# Design review: a nanobody against a bacterial ParE-like toxin domain

The nanobody covers a mixed surface of a bacterial ParE-like toxin domain-containing protein, where largely nonpolar side chains on β-strands lie beside a C-terminal helix and tail bearing leucine and lysine. All structures and binding outcomes here are computational estimates, and none has been measured.

Target sequence: MKHKTASSFWTCYQRLPLEIRNLADKNFKLLKTDPSYPSLQFKKVGKVWSVRVGSHYRAVATPIEGGFLWIWIGTHAQYDKLL

Starting nanobody: QVQLVESGGGLVQAGGSLRLSCAASGRVDYIPLMGWYRQAPGKQRELVAAIRFLDKIDYGDFVKGRFTISRGNAKNTVYLQMNSLSVEDTAVYYCAASDQIYPNLETVRESLYNYWGQGTQVTVSS

In silico complex, binder last:
């Protein structure tokens, strides 16, 4: 299962607080080894996939051949405004 | 720098179909906003279709279900399937894109696009 990261993700990522960037890094390492780990809540939401990052953040991917392209990270509130 | 390349234009009889393609060049894996615009001689350029972040879609009023915008498997590519074409659809069709994510966007305006293709001619004969 491959995971790729778009420039749009990094643009959002660099605006995050340091502790959230560190938690995102930890969660992506865990996602790559155990995508069903419960605290990740890696699941399909509409046409995209999301993973939880702490209690108030999510990262979003679009499916690609053989894996996922991660396109965004931000708060749940920000995510609701994009829908 | 992103370059957009349109293809698929040409001559088609009324009632026929065409599929336009637009591919972004460069190191771009995903483009949050892509769209198709058209301009007939003597008319203002108008929205045909736009596909946003999370694949929210807007169509111009004249489309009336005849055209469909979609992303390709490569998320830097967009297609416009055009069915039930009529002479009024004759125009130059332009691909446009933005690398920005716009939250709370009510209307997709031309000023939002950073990149425009050279255009591809679609000619519908009776």
């Amino acid at each position: 299962m491959k995971h790729k990261t778009a420039s749009s993700f990094w643009t959002c990522y660099q605006r995050l607080p340091l502790e959230i960037r560190n938690l995102a890094d930890k969660n992506f390492k865990l996602l790559k080894t155990d995508p069903s780990y419960p605290s990740l809540q890696f699941k399909k939401v509409g046409k995209v996939w999301s993973v939880r990052v702490g209690s108030h953040y999510r990262a979003v991917a679009t499916p690609i051949e053989g894996g996922f392209l991660w396109i965004w990270i931000g708060t749940h509130a920000q995510y609701d405004k994009l829908l | 720098q992103v370059q957009l390349v349109e293809s698929g234009g040409g001559l088609v009889q009324a009632g026929g179909s065409l599929r336009l393609s637009c591919a972004a060049s460069g190191r771009v894996d995903y483009i949050p906003l892509m769209g198709w615009y058209r301009q007939a001689p003597g008319k203002q350029r108008e929205l045909v279709a736009a596909i946003r972040f999370l694949d929210k879609i807007d169509y111009g009023d004249f489309v009336k279900g005849r055209f469909t915008i979609s992303r390709g498997n490569a998320k830097n590519t967009v297609y416009l399937q055009m069915n039930s074409l009529s002479v009024e659809d004759t125009a130059v069709y332009y691909c446009a894109a933005s690398d920005q994510i716009y939250p709370n966007l009510e209307t997709v305006r031309e000023s939002l696009y950073n990149y425009w293709g050279q255009g591809t001619q679609v000619t519908v004969s009776s």

Numbering is sequential along each chain and follows no antibody scheme. In the starting model, the binder's CDR1 sets D29 against target A6 and L69, and Y30 against target T62 and I71. In CDR2, F53 covers target I71, W72 and L82, L54 meets target V48, L82 and L83, and D55 lies against target K47. Framework residue K75 rests on target T62, I64 and L69, and N104 in CDR3 reaches target K81.

Every replacement is made in the binder, and each trial is built on and compared with the running best, initially the starting design.

## 1. D29E

D29E lengthens an acidic CDR1 side chain, and computed binding stays about the same. The aspartate lies against target A6 and L69, whereas the glutamate keeps L69, leaves A6 and forms a salt bridge with target K4. An exposed charge pair competes with water, which may explain why it brings no clear gain. The replacement is not kept.

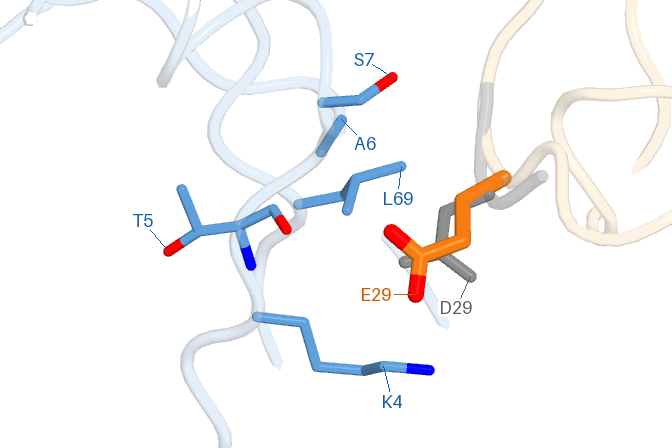
Binder D29E, with the old side chain in gray, the new one in orange, and target residues including K4, A6 and L69 in blue. Throughout, dashed lines are the polar contacts of just the one model drawn; only those that persist from model to model count as bonds in the text.

## 2. D29E and D99Q

With D29E joined by D99Q in CDR3, the design is predicted to bind about as well as before. This time E29 simply keeps the aspartate's contacts with target A6 and L69. Binder D99 has no lasting partner, Q99 only grazes target S7, and binder I101 gains contact with target L82. These small adjustments leave the running best unchanged.

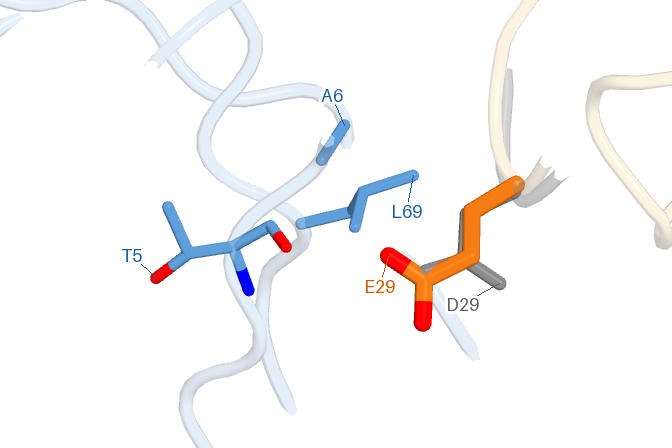
Binder D29E beside target T5, A6 and L69.

## 3. L54V

L54V shortens a hydrophobic CDR2 side chain and leaves the modelled interaction essentially level. Valine still reaches target V48 and L83 but gives up L82. That contact seems dispensable here, perhaps because binder F53 also covers it. Leucine stays.

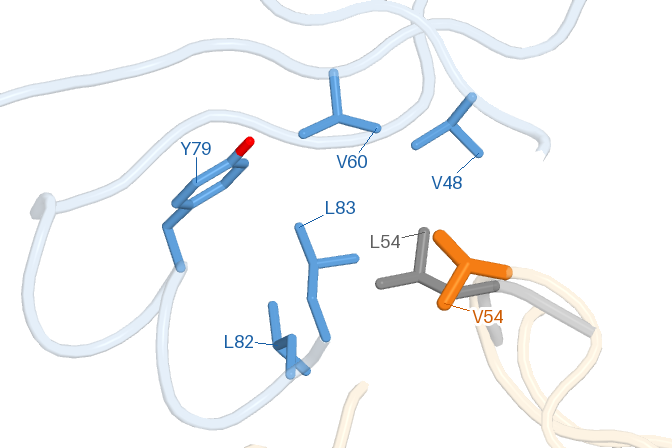
Binder L54V among target V48, V60, Y79, L82 and L83.

## 4. Y30V and S98N

Y30V in CDR1 and S98N in CDR3 together give what is expected to be a weaker binder. Y30 normally lies across target strand residues T62 and I71, while S98 has no stable contact. The variant cannot be placed reliably, so its contacts are unknown. Loss of the ring is a plausible cause, but the replacements are not separated here, and both are dropped.

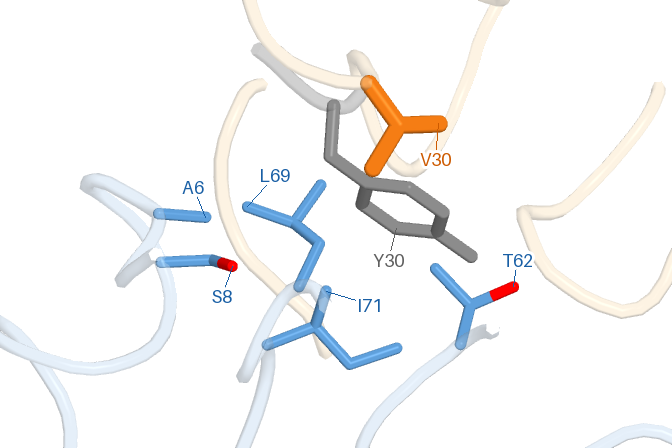
Binder Y30V with target A6, S8, T62, L69 and I71.

## 5. N104W

N104W puts a bulky aromatic into CDR3, and computed binding goes down. The asparagine rests against K81 on the target's helix, but with tryptophan the model finds no dependable arrangement. An indole may be hard to accommodate beside this charged edge, though no contacts are available to confirm it. N104 is retained.

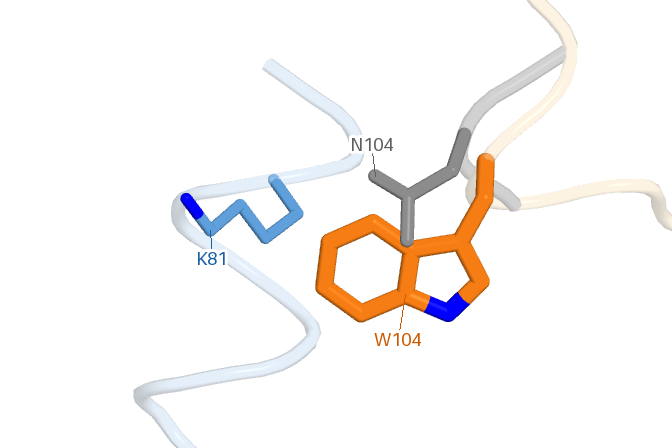
Binder N104W next to target K81.

## 6. D29E and Y30V

Combining D29E with Y30V makes the modelled interaction weaker. The original CDR1 pair covers target A6, L69, T62 and I71, whereas the variant's position is uncertain. Since D29E alone is neutral in this same background, suspicion falls on the valine. Neither replacement goes forward.

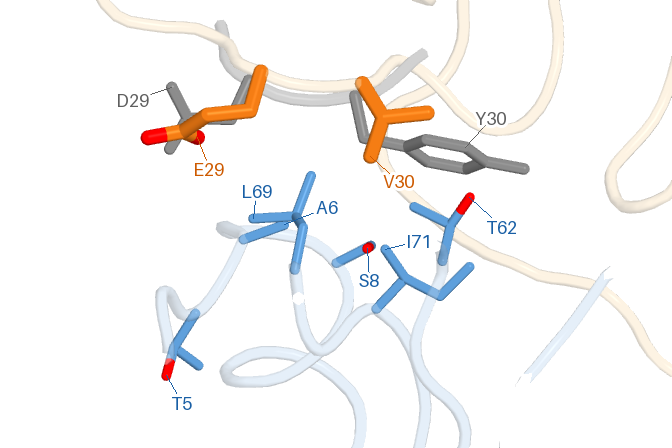
Binder D29E and Y30V near target A6, T62, L69 and I71.

## 7. Y30L

Y30L exchanges the ring for a branched aliphatic chain, with little change in computed binding. Leucine holds target I71 but not T62. Binder I101 and P103 gain contact with target I71 and W72 respectively, while binder F53 leaves W72, L54 leaves L82 and K75 leaves T62.

Position 30 therefore need not be aromatic in this background. Leucine reaches farther than valine, which may be enough to cover target I71. The starting design remains the running best.

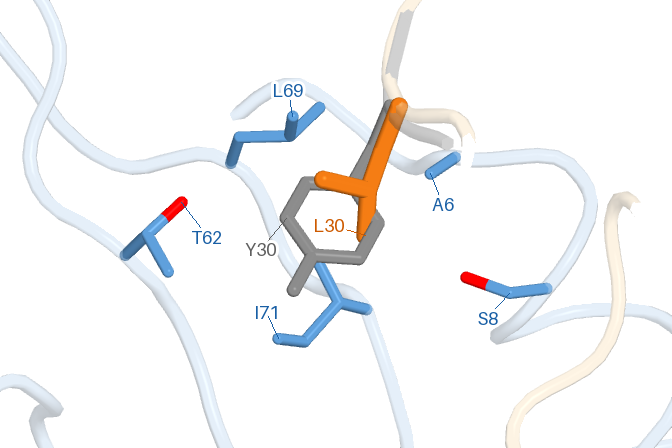
Binder Y30L with target T62, L69 and I71.

## 8. Y102P

Y102P introduces a proline into CDR3, and the design is predicted to bind better. Neither residue makes much contact: tyrosine brushes target L82, and proline brushes target R15. Elsewhere, binder P32 settles against target S8, R52 meets target L82, and D55 forms a salt bridge with target K47. Binder Y30 and K75 lose target T62, and N104 loses target K81.

Proline restricts the backbone, so beside the existing P103 it may favor a loop shape that seats the rest of the binder more effectively. This variant becomes the running best.

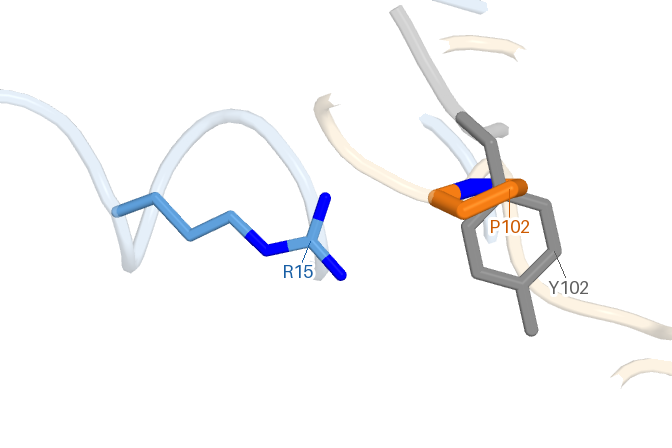
Binder Y102P near target R15, with the old binder laid onto the new pose.

## 9. P103S

After P103S in CDR3, the modelled interaction gets weaker. P103 lies against target R15 and uses its backbone to hydrogen-bond with target Q78, while serine only skims K81 and L82. The binder shifts and loses the P32, R52 and D55 interactions gained in trial 8.

New contacts from binder K75 to target T62 and I101 to target L82, plus a backbone hydrogen bond between N104 and target K81, do not compensate. The adjacent prolines appear to shape the loop together, and P103 stays.

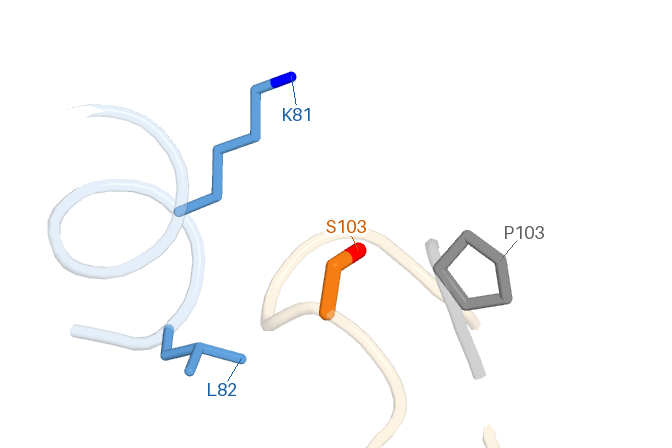
Binder P103S near target K81 and L82, with the old binder superimposed on the new pose.

## 10. Y30V

Made alone, Y30V is predicted to bind far worse. In the running best the tyrosine covers target L69 and I71, and with valine no trustworthy complex emerges. This isolates the replacement shared by trials 4 and 6. Valine, short and branched next to the backbone, probably either fails to reach the strand surface or distorts CDR1. It is discarded.

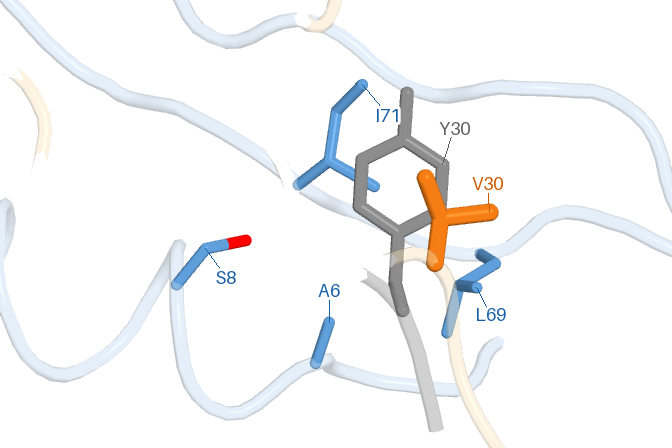
Binder Y30V laid onto the earlier design's pose, with target A6, S8, L69 and I71.

## 11. Y30F and P32F

Y30F and P32F place phenylalanines in CDR1, and computed binding goes up. F30 keeps target I71 but lets go of L69. F32 trades the proline's contact with target S8 for a glancing one with L82.

CDR2 rearranges as well. Binder R52 switches from leaning on target L82 to hydrogen-bonding with its backbone, F53 moves from target W72 and L82 to V48, and L54 gains target L83. The benefit may come from this reseating, although this trial cannot apportion it between the replacements. Both enter the running best.

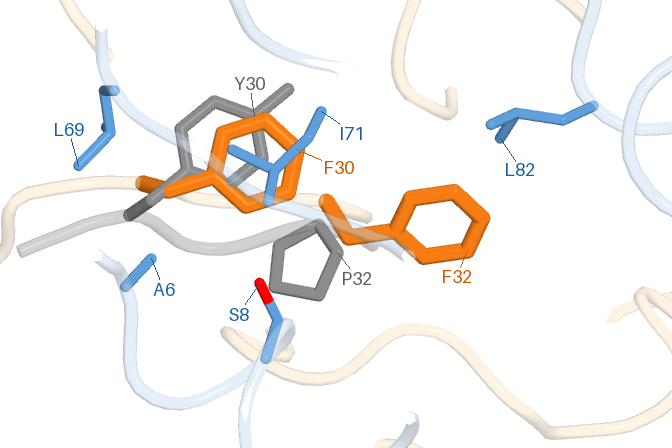
Binder Y30F and P32F with target S8, L69, I71 and L82.

## 12. F30V

F30V is expected to give a much weaker binder. The phenylalanine rests on target I71, whereas the valine variant has no well-defined placement. Valine now fares poorly against both tyrosine and phenylalanine, which points to side-chain size or shape and away from the tyrosine hydroxyl. F30 is kept.

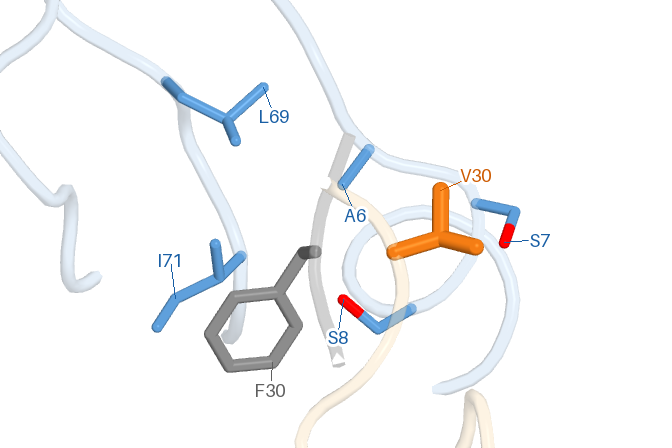
Binder F30V superimposed on the earlier design's pose, near target S8, L69 and I71.

## 13. E106P

With E106P in CDR3, computed binding drops sharply. Neither residue has a persistent target contact, yet binder R52 loses its hydrogen bond to the target L82 backbone, P103 leaves target R15, and L105 leaves target K81. Proline here probably forces an unsuitable loop shape, so its value depends on where it sits. The glutamate remains.

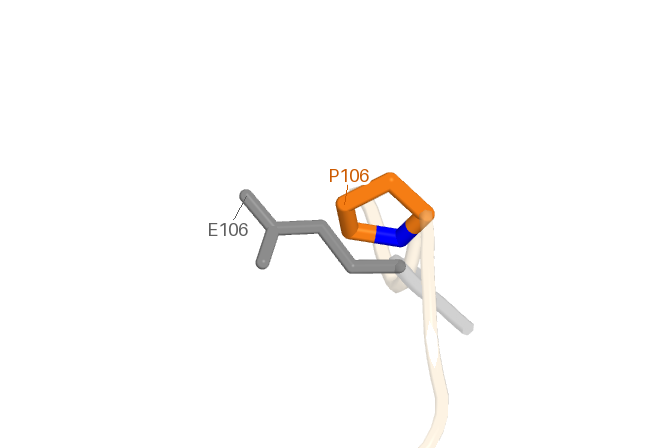
Binder E106P, with the old binder laid onto the new pose and no target residue close enough to draw.

## 14. D29E

Applied to the present running best, D29E makes the modelled interaction much weaker. The aspartate has only a marginal contact with target L69, and the glutamate variant cannot be positioned with confidence. The contacts do not explain so large a loss. D29 stays, and the contrast with trial 1 shows that tolerance can change with the surrounding sequence.

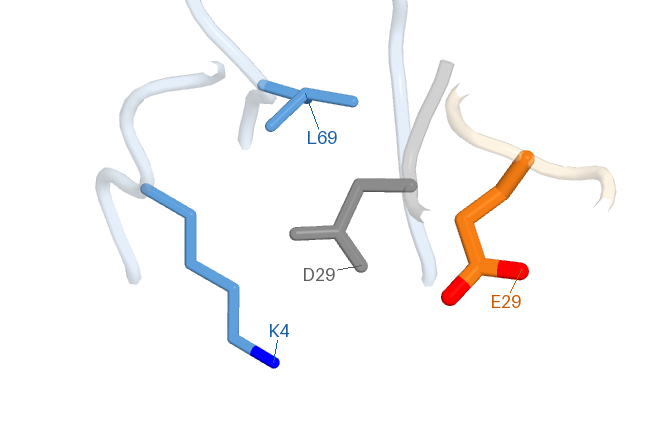
Binder D29E with target K4 and L69.

## 15. D99Q

D99Q removes a CDR3 charge and lengthens the side chain, and the result is predicted to bind far worse. D99 sits at the fringe of target S7 and S8, and the variant yields no reliable complex. Aspartate may support the present loop shape in a way the starting design does not need, since D99Q is tolerated alongside D29E in trial 2. The running best stands.

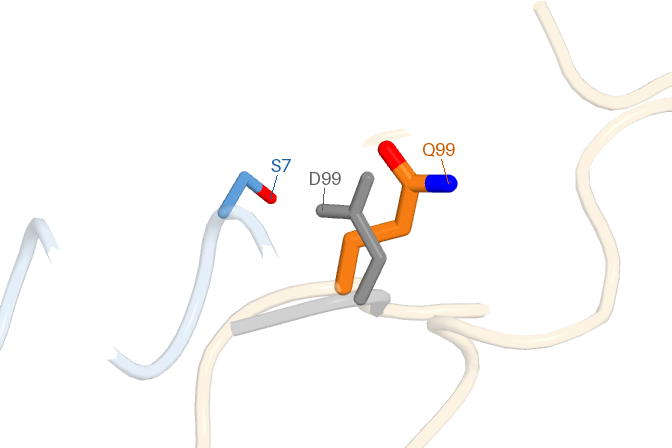
Binder D99Q laid onto the earlier design's pose, beside target S7.

## 16. F32P

F32P restores the original CDR1 proline, and computed binding falls steeply. The light contact with target L82 disappears. Binder F53 returns from target V48 to W72 and L82, and L54 gains V48. Hydrogen bonds are lost from binder R52 to the target L82 backbone and from Q100 to target S7.

This undoes much of the rearrangement in trial 11 and shows that Y30F alone does not deliver that gain. F32 is retained, and seems to act by positioning the neighboring loops.

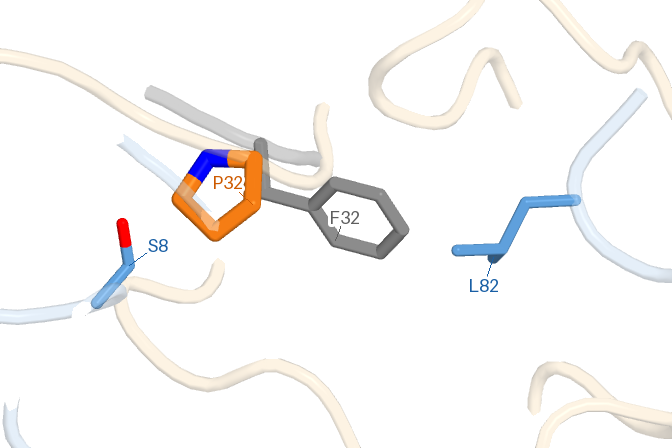
Binder F32P with target S8 and L82.

## 17. R52N

The CDR2 replacement R52N is expected to make a far weaker binder. Arginine donates a hydrogen bond to the backbone of target L82, at the end of the helix, while the asparagine variant has no convincing placement. Exposed carbonyls at a helix's C-terminal end suit a long, positive donor, and asparagine probably lacks the reach and charge to substitute. R52 stays.

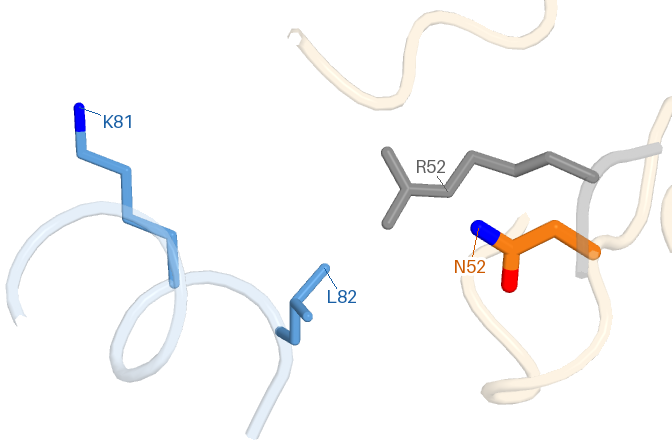
Binder R52N next to target K81 and L82.

## 18. L112D

L112D turns a hydrophobic CDR3 residue into an acidic one, and the modelled interaction gets stronger. Neither side chain keeps up a contact with the target, but binder E106 now lies against target K81. An altered loop conformation or general attraction to the target's basic residues could contribute, though the contacts establish neither. The variant becomes the running best.

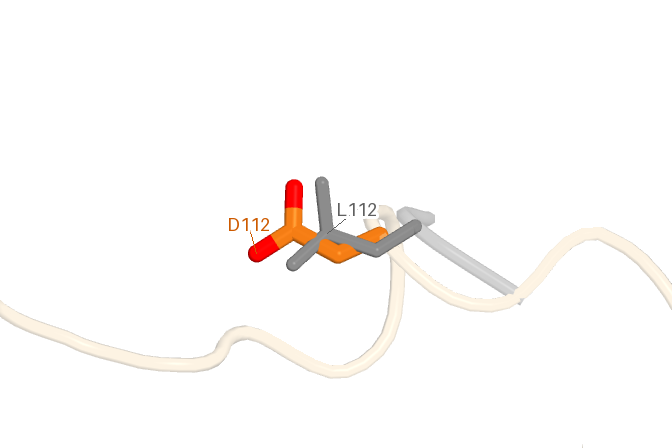
Binder L112D, with no target residue near enough to be drawn.

## 19. L54V and P102Q

With L54V in CDR2 and P102Q in CDR3, the design is predicted to bind worse. L54 sits against target V48 and L83, whereas valine only grazes L82 and L83. Q102 loses the proline's faint contact with target R15. Binder R52 loses its hydrogen bonds to the target K81 and L82 backbone, and F53 leaves target T62. In exchange, D29 hydrogen-bonds to target S7 and F30 gains target T62 and L69.

Trials 3 and 8 make the lost proline the likelier cause, but neither replacement is isolated in this background. Both are dropped.

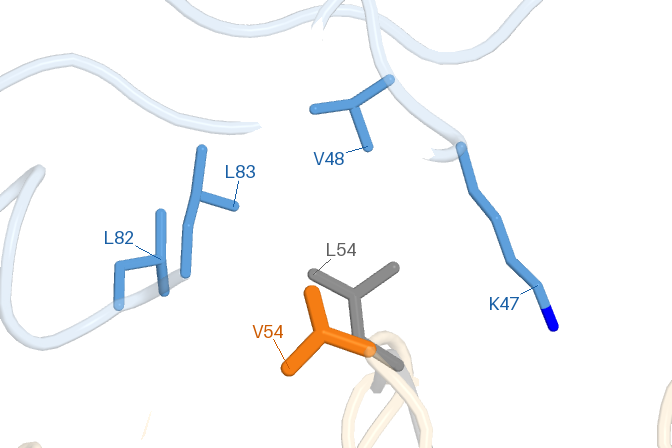
Binder L54V among target K47, V48, L82 and L83.

## The final design

The overall best is the design from trial 18, carrying Y30F, P32F, Y102P and L112D. It is predicted to bind far better than the start, and its interface is modelled with confidence.

Final nanobody: QVQLVESGGGLVQAGGSLRLSCAASGRVDFIFLMGWYRQAPGKQRELVAAIRFLDKIDYGDFVKGRFTISRGNAKNTVYLQMNSLSVEDTAVYYCAASDQIPPNLETVRESDYNYWGQGTQVTVSS

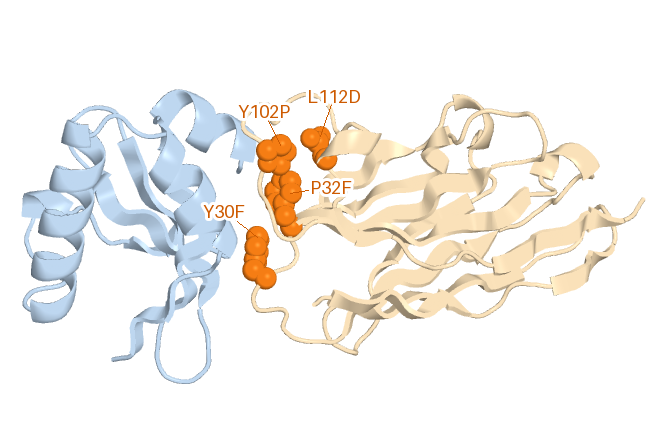
The whole final complex, with the target in pale blue, the binder in pale orange and the side chains that differ from the start as orange spheres.

## What this target wants from a binder

The predictions favor hydrophobic cover for the target's strands, centered on I71. Binder F30, F53 and I101 all meet that residue, with F53 extending to target V48 and T62, and I101 to target S8 and W72. Binder L54 covers target V48 and L83. Position 30 suits a sizeable nonpolar side chain, either an aromatic or, at least in the starting background, leucine.

At the target's C-terminal end, the models favor long, positive hydrogen-bond donors. Binder R52 engages the backbone of target K81 and L82, and K56 that of K81 and L83. Binder L105 rests on target K81 and L82, and E106 forms a salt bridge with K81. Toward the target's N-terminus, binder D29 hydrogen-bonds to the S7 backbone, Q100 bonds to S7 and T11, and P103 lies against R15. The roles of binder F53, K56, Q100, I101 and L105 rest on modelled contacts alone, since no trial replaces them.

The predictions also favor binder residues with little direct contact, namely F32, D99, P102 and D112, probably for their effect on loop shape. They argue against valine at 30, proline at 32 or 106, asparagine at 52, serine at 103 and tryptophan at 104. Even the mild D29E and D99Q, tolerated at the start, are best avoided once CDR1 and CDR3 have been remodelled.